User: A cysteine from the copper-binding motif sits at one edge of this site on CopZ, a copper chaperone from Nocardioides.

The target sequence is: MATTTHTWRVSGMHCTSCSILIDEAVEELDGVTSSTTSLKKKLTTVTLDPAVCEPDRVVDAIRDAGYEATPATEHDLTPTRRSWFRRRATS

The starting binder, a 91-residue minibinder, is: SEESEERRVAEEIAEMLEVLERIAERIERKIRAGKGIRKARRTLQRVQILFRKIRRLFERHGGKYAPELAERIRRIERWFEYLERLLRENR

Predicted structure:
């Protein structure tokens, strides 16, 4: 059973509570293993089983929660290396 | 000005509380349906941490200018206590 990872740009988020609401709504879908929403990056990354959950259903769940989602672009997916400072600080 | 800053903070708190109420509703529906109890418990833990921060922010900045938020905060606190009780009953 293989899962796939999908990322959307999400608009309409104004506070930390918004990211929790989005993840709760998305994780209600059958076939979704996890949802992680970043308020800072304005991205939601979802791991799902495509045999059970069609990715467009994630868009519908985000919309039903009161937000808008569009597929992430290559610019959205370019990593920021802020987190490497945290790894180096522990060594 | 001091008053405009306090009003801005009160509006921010109100927005966060509204989103917390929507999350509480979803948690309650999951518990009552008997689906996703582990996720509901995890989400409740996350929102209680955030709620504690919101209460501190309210006590510092918003209590004087938005007394109605105090009642809303008390209602949410009781709602979370109720959800914790429901989770214990679904063991």
């Amino acid at each position: 059973m293989a899962t796939t990872t999908h990322t959307w740009r999400v608009s309409g988020m104004h506070c930390t509570s918004c990211s929790i609401l989005i993840d709760e709504a998305v994780e209600e879908l059958d076939g979704v293993t996890s949802s992680t929403t970043s308020l800072k990056k304005k991205l939601t990354t979802v791991t799902l089983d495509p045999a059970v959950c069609e990715p467009d259903r994630v868009v519908d769940a985000i919309r039903d929660a009161g937000y808008e989602a569009t597929p992430a672009t290559e610019h959205d997916l370019t990593p920021t290396r802020r987190s490497w400072f945290r790894r180096r600080a522990t060594s | 000005s001091e008053e405009s800053e306090e009003r801005r903070v009160a509006e921010e708190i109100a927005e966060m509380l509204e989103v917390l109420e929507r999350i509480a509703e979803r948690i309650e529906r999951k518990i009552r349906a008997g689906k996703g109890i582990r996720k509901a418990r995890r989400t409740l833990q996350r929102v209680q941490i955030l709620f504690r921060k919101i209460r501190r922010l309210f006590e510092r900045h918003g209590g004087k200018y938005a007394p109605e938020l105090a009642e809303r905060i008390r209602r949410i606190e009781r709602w979370f206590e109720y959800l914790e009780r429901l989770l214990r009953e679904n063991r």

How do they fit together?

Advisor: All structures and binding effects here are computed, and it would take experiments to confirm them. The binder's first two helices lie against a target helix that begins just after that cysteine, C15. The target surface runs from the small, polar T16 and S17, through the hydrophobic I20 and L21, to the acidic E24, E27 and E28. Each step mutates the parent sequence, the best binder so far, and is compared with it.

User: What does R26Q do in the binder's first helix?

Advisor: It is predicted to be deleterious. R26 rests against the target's E24 and A25 and forms a salt bridge with E28. Glutamine is shorter and uncharged, but the mutant complex is too uncertain to show what it does instead. R26 stays.

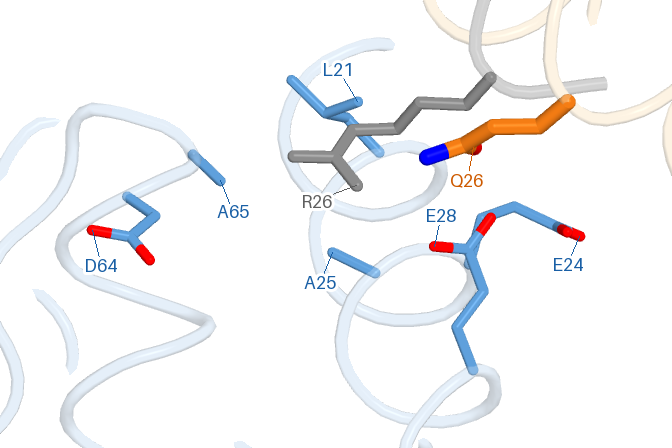
Binder mutation R26Q near the target's E24, A25 and E28, with the old side chain gray, the new one orange and target residues blue. Each close-up shows one of several predicted models, with close polar atoms joined by dashes; the text counts only contacts that most of the models share.

User: What about L57T, in the second helix?

Advisor: L57T is predicted to be beneficial and joins the parent sequence. Neither leucine nor threonine touches the target consistently, and the binder's K30 stops packing against the target's E24. The contacts do not explain the gain.

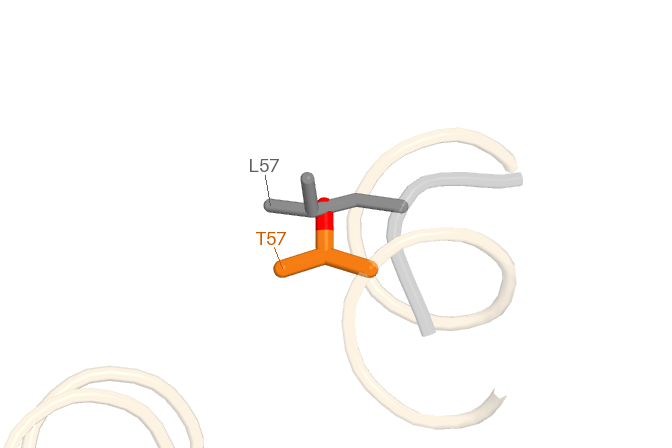
Binder mutation L57T, with no target residue close enough to draw.

User: How does R26M fare?

Advisor: This mutant is predicted to bind worse and is dropped. Methionine lies against the target's E24, A25 and E28 but cannot form arginine's salt bridge to E28. The binder's K30 loses its own bridge to E28, so leaving that acid without a partner may be the cost.

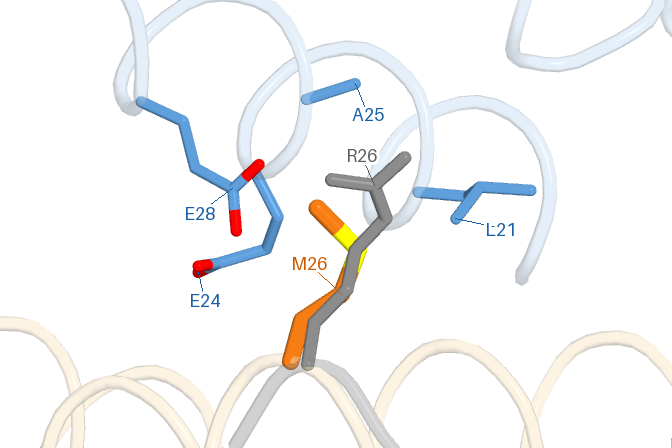
Binder mutation R26M beside the target's L21, E24, A25 and E28.

User: And L50M, in the second helix?

Advisor: It is predicted to be deleterious, so L50 remains. Leucine sits against the target's S17, whereas methionine touches T16 and I20. The flexible side chain seems only to trade contacts, offering little to the nearby hydroxyl groups.

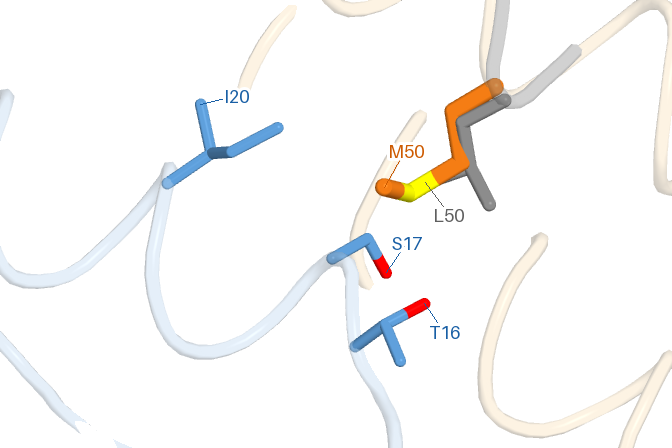
Binder mutation L50M near the target's T16, S17 and I20.

User: What happens with R26A?

Advisor: The alanine mutant is predicted to bind worse and is set aside. It only grazes the target's E24 and E28, giving up arginine's packing on E24 and A25 and its salt bridge to E28. A methyl group probably supplies too little of either reach or charge.

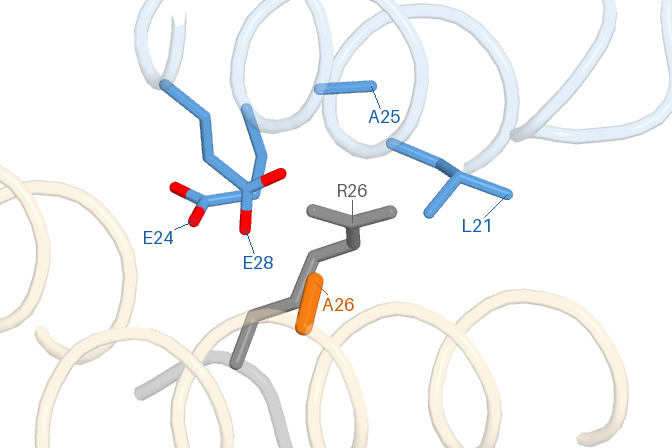
Binder mutation R26A facing the target's L21, E24, A25 and E28.

User: What is the effect of R46F, in the second helix?

Advisor: R46F is predicted to be strongly deleterious and is rejected. Arginine only brushes the target's I20 in this parent sequence, and the phenylalanine mutant has no reliable modelled arrangement. So light a contact does not account for so large a loss, though removing positive charge near an acidic target may contribute.

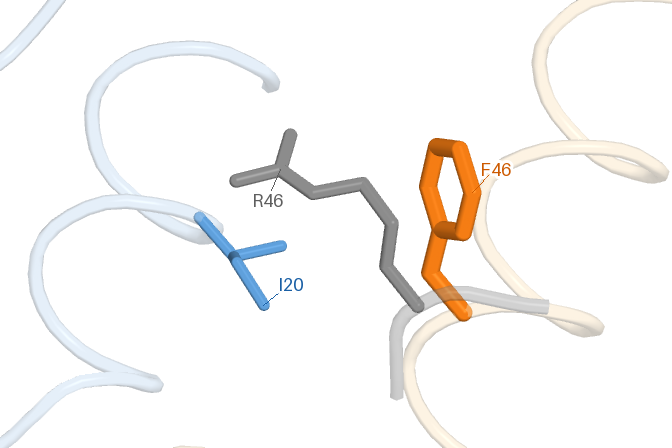
Binder mutation R46F next to the target's I20.

User: How about K30L, in the first helix?

Advisor: It is predicted to bind worse, and lysine is retained. K30 forms salt bridges with the target's E24 and E28 and packs against E28, while leucine hardly reaches E24. A new bridge from the binder's K39 to the target's E27 apparently cannot make up for that lost charge pairing.

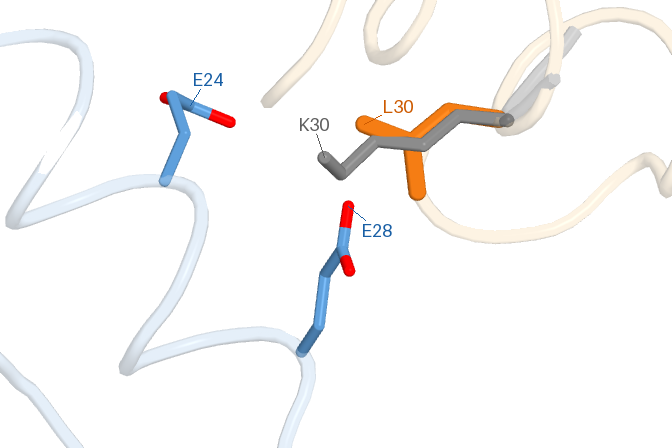
Binder mutation K30L opposite the target's E24 and E28.

User: What does I23V do in the same helix?

Advisor: I23V is predicted to be deleterious and is not kept. Both side chains touch the target's I20 and L21, so the partners are unchanged. Valine is one carbon smaller and may fill this hydrophobic patch less snugly.

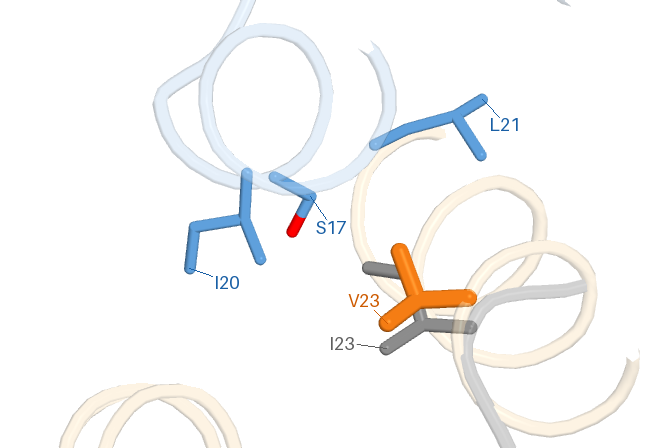
Binder mutation I23V by the target's S17, I20 and L21.

User: And M16N, earlier in that helix?

Advisor: The mutant is predicted to bind much better and becomes the parent sequence. Methionine simply rests against the target's C15. Asparagine keeps that contact and adds hydrogen bonds to the side chain and backbone of the target's S17. Backbone NH groups at the start of a helix lack partners within it, which may explain why a short amide suits this spot.

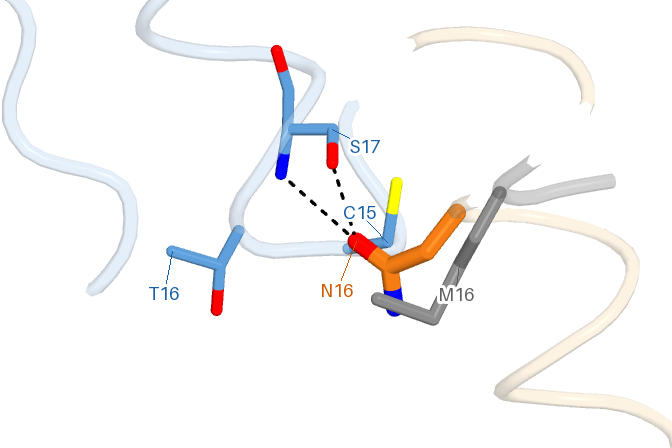
Binder mutation M16N at the target's C15, T16 and S17.

User: What comes of R22Y, also in the first helix?

Advisor: It is predicted to be deleterious, so R22 stays. Arginine packs against the target's L21 and hydrogen bonds to the backbone of A65, while tyrosine keeps only the packing. The binder's R26 and R42 gain salt bridges to the target's E24 and E27, respectively, but the binder's T43 loses its hydrogen bond to E24. The lost hydrogen bonds may outweigh those gains.

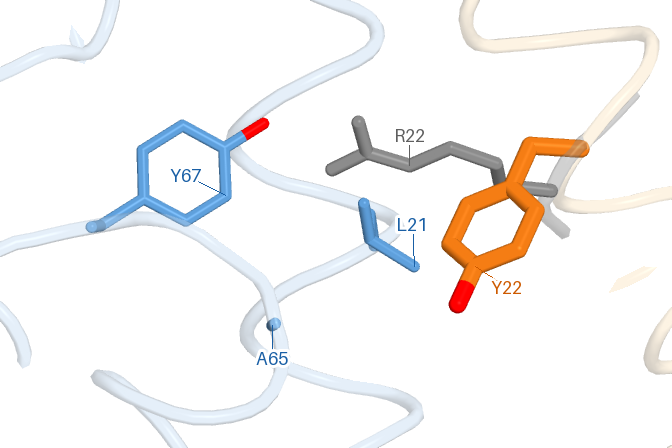
Binder mutation R22Y near the target's L21, A65 and Y67.

User: What about K35A, in the loop between those helices?

Advisor: K35A is predicted to be neutral and is not carried forward. Neither residue has a lasting contact with the target. Elsewhere, the binder's R29 gains a salt bridge to the target's E28 and the binder's R46 packs against I20, while its K39 loses a hydrogen bond to the backbone of the target's E27. These shifts seem to balance.

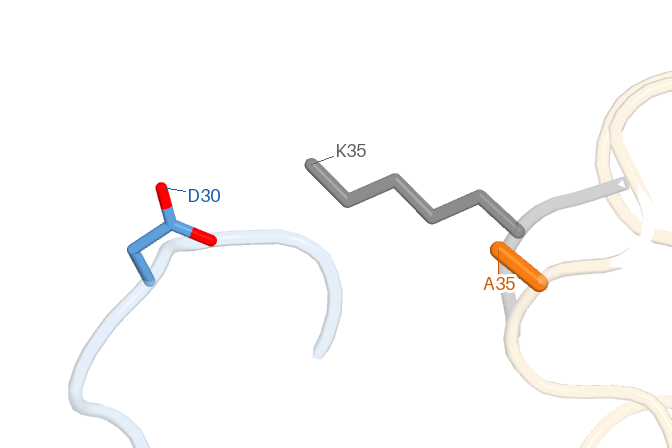
Binder mutation K35A, with the target's D30 nearby.

User: How does L50F compare?

Advisor: It is predicted to bind about as well, leaving the parent sequence unchanged. Leucine now touches the target's T16 and S17, and phenylalanine only T16. The binder's R26 and R46 gain salt bridges to the target's E24 and E27, respectively, while its T43 loses the hydrogen bond to E24. The ring appears to fit without adding much.

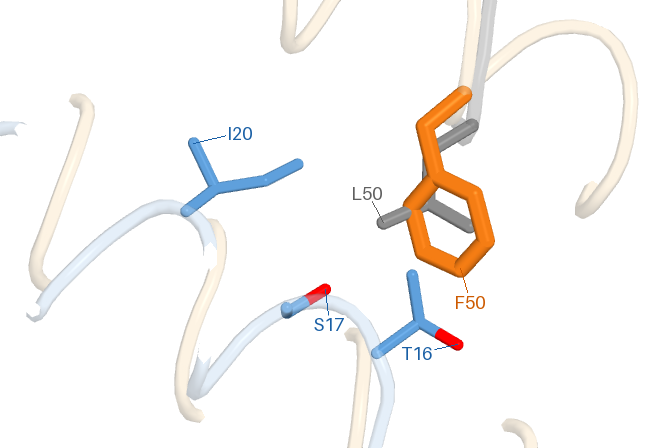
Binder mutation L50F alongside the target's T16, S17 and I20.

User: What does R26Y give?

Advisor: R26Y is predicted to be neutral, and arginine stays. Tyrosine gives up the salt bridge to the target's E28 but spreads across L21, E24, A25 and E28. The binder's R29 now pairs with E28, and its R22 hydrogen bonds to the backbone of the target's D64. Around the target's S17, the binder's N16 loses its hydrogen bonds and I23 replaces L20 as a packing partner. Broad coverage and a substitute charge may provide compensation that the earlier replacements lack, although the parent sequence also differs.

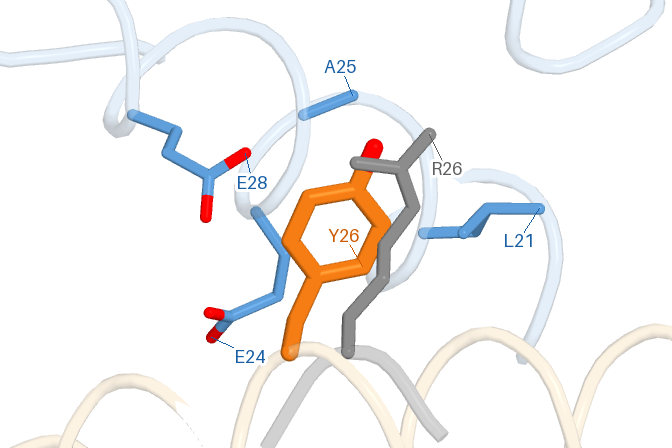
Binder mutation R26Y over the target's L21, E24, A25 and E28.

User: And I23M?

Advisor: This mutant is predicted to bind much worse and is discarded. Isoleucine sits against the target's I20 and L21, while methionine leaves I20 and touches L21 and E24. The binder's V47 also loses the target's I20, and the binder's L20 loses S17. Together with the valine result, this suggests that the center of the interface depends on isoleucine's size and branched shape.

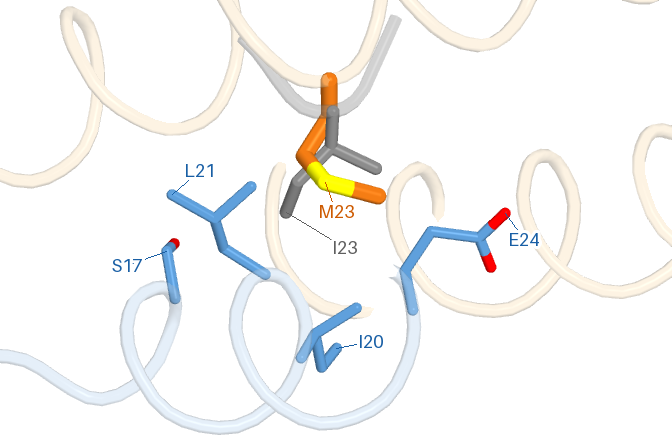
Binder mutation I23M among the target's S17, I20, L21 and E24.

User: What happens with L50Q?

Advisor: L50Q is predicted to be beneficial and enters the parent sequence. Leucine only packs against the target's T16 and S17, whereas glutamine hydrogen bonds to both and also touches I20. The binder's N16 adds a hydrogen bond to T16, and its R26 gains a salt bridge to the target's E24 as T43 loses its hydrogen bond there. An amide can pair with hydroxyls, which probably explains its advantage over leucine, methionine and phenylalanine.

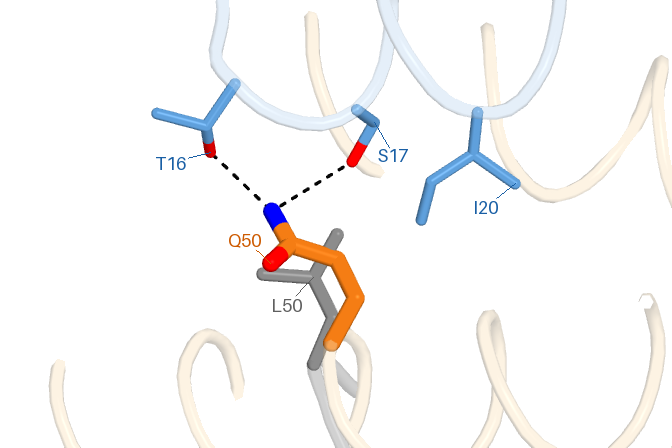
Binder mutation L50Q beside the target's T16, S17 and I20.

User: What about E89A, in the third helix?

Advisor: It is predicted to be neutral and is not adopted. Neither glutamate nor alanine makes steady contact with the target, consistent with a position outside the interface.

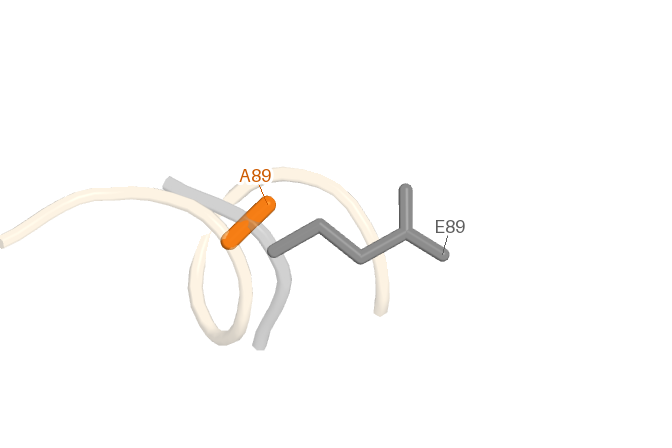
Binder mutation E89A, with no target residue near enough to show.

User: Which design is best overall, and what does this target want from a binder?

Advisor: The best design carries L57T, M16N and L50Q. It is predicted to bind much better than the starting binder, with a confidently modelled interface.

Its sequence is: SEESEERRVAEEIAENLEVLERIAERIERKIRAGKGIRKARRTLQRVQIQFRKIRRTFERHGGKYAPELAERIRRIERWFEYLERLLRENR

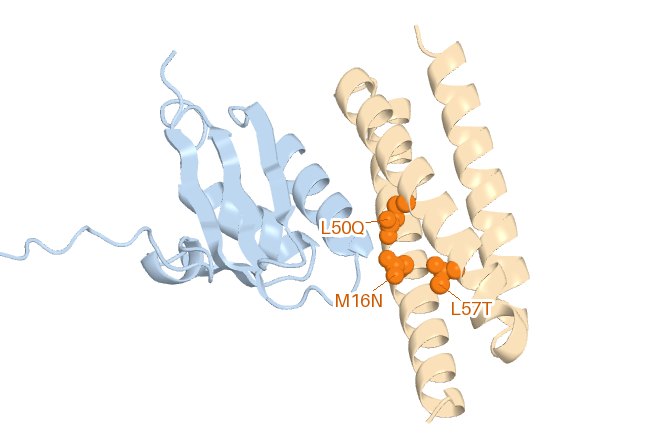
The whole final complex, with the target pale blue, the binder pale orange and the side chains changed from the start as orange spheres.

At the target's C15, T16 and S17, the predictions favor amides that can hydrogen bond, the binder's N16 and Q50, over the hydrophobic residues tried there. Over the target's I20 and L21, they favor close hydrophobic packing from the binder's I23, flanked by V19 and V47, which are untested. Shrinking I23 to valine is unfavorable, and swapping it for methionine is far more so.

At the target's E24, E27 and E28, the predictions favor long, positive side chains. The binder's R26 and K30 pair with E24 and E28, while its K39 and R42 engage E27. Uncharged replacements at binder positions 26 and 30 are best avoided, with only Y26 breaking even. The predictions also favor keeping arginine over the aromatic residues tried at binder position 22, which reaches the backbone of the target's A65, and at position 46, which lies against the target's I20.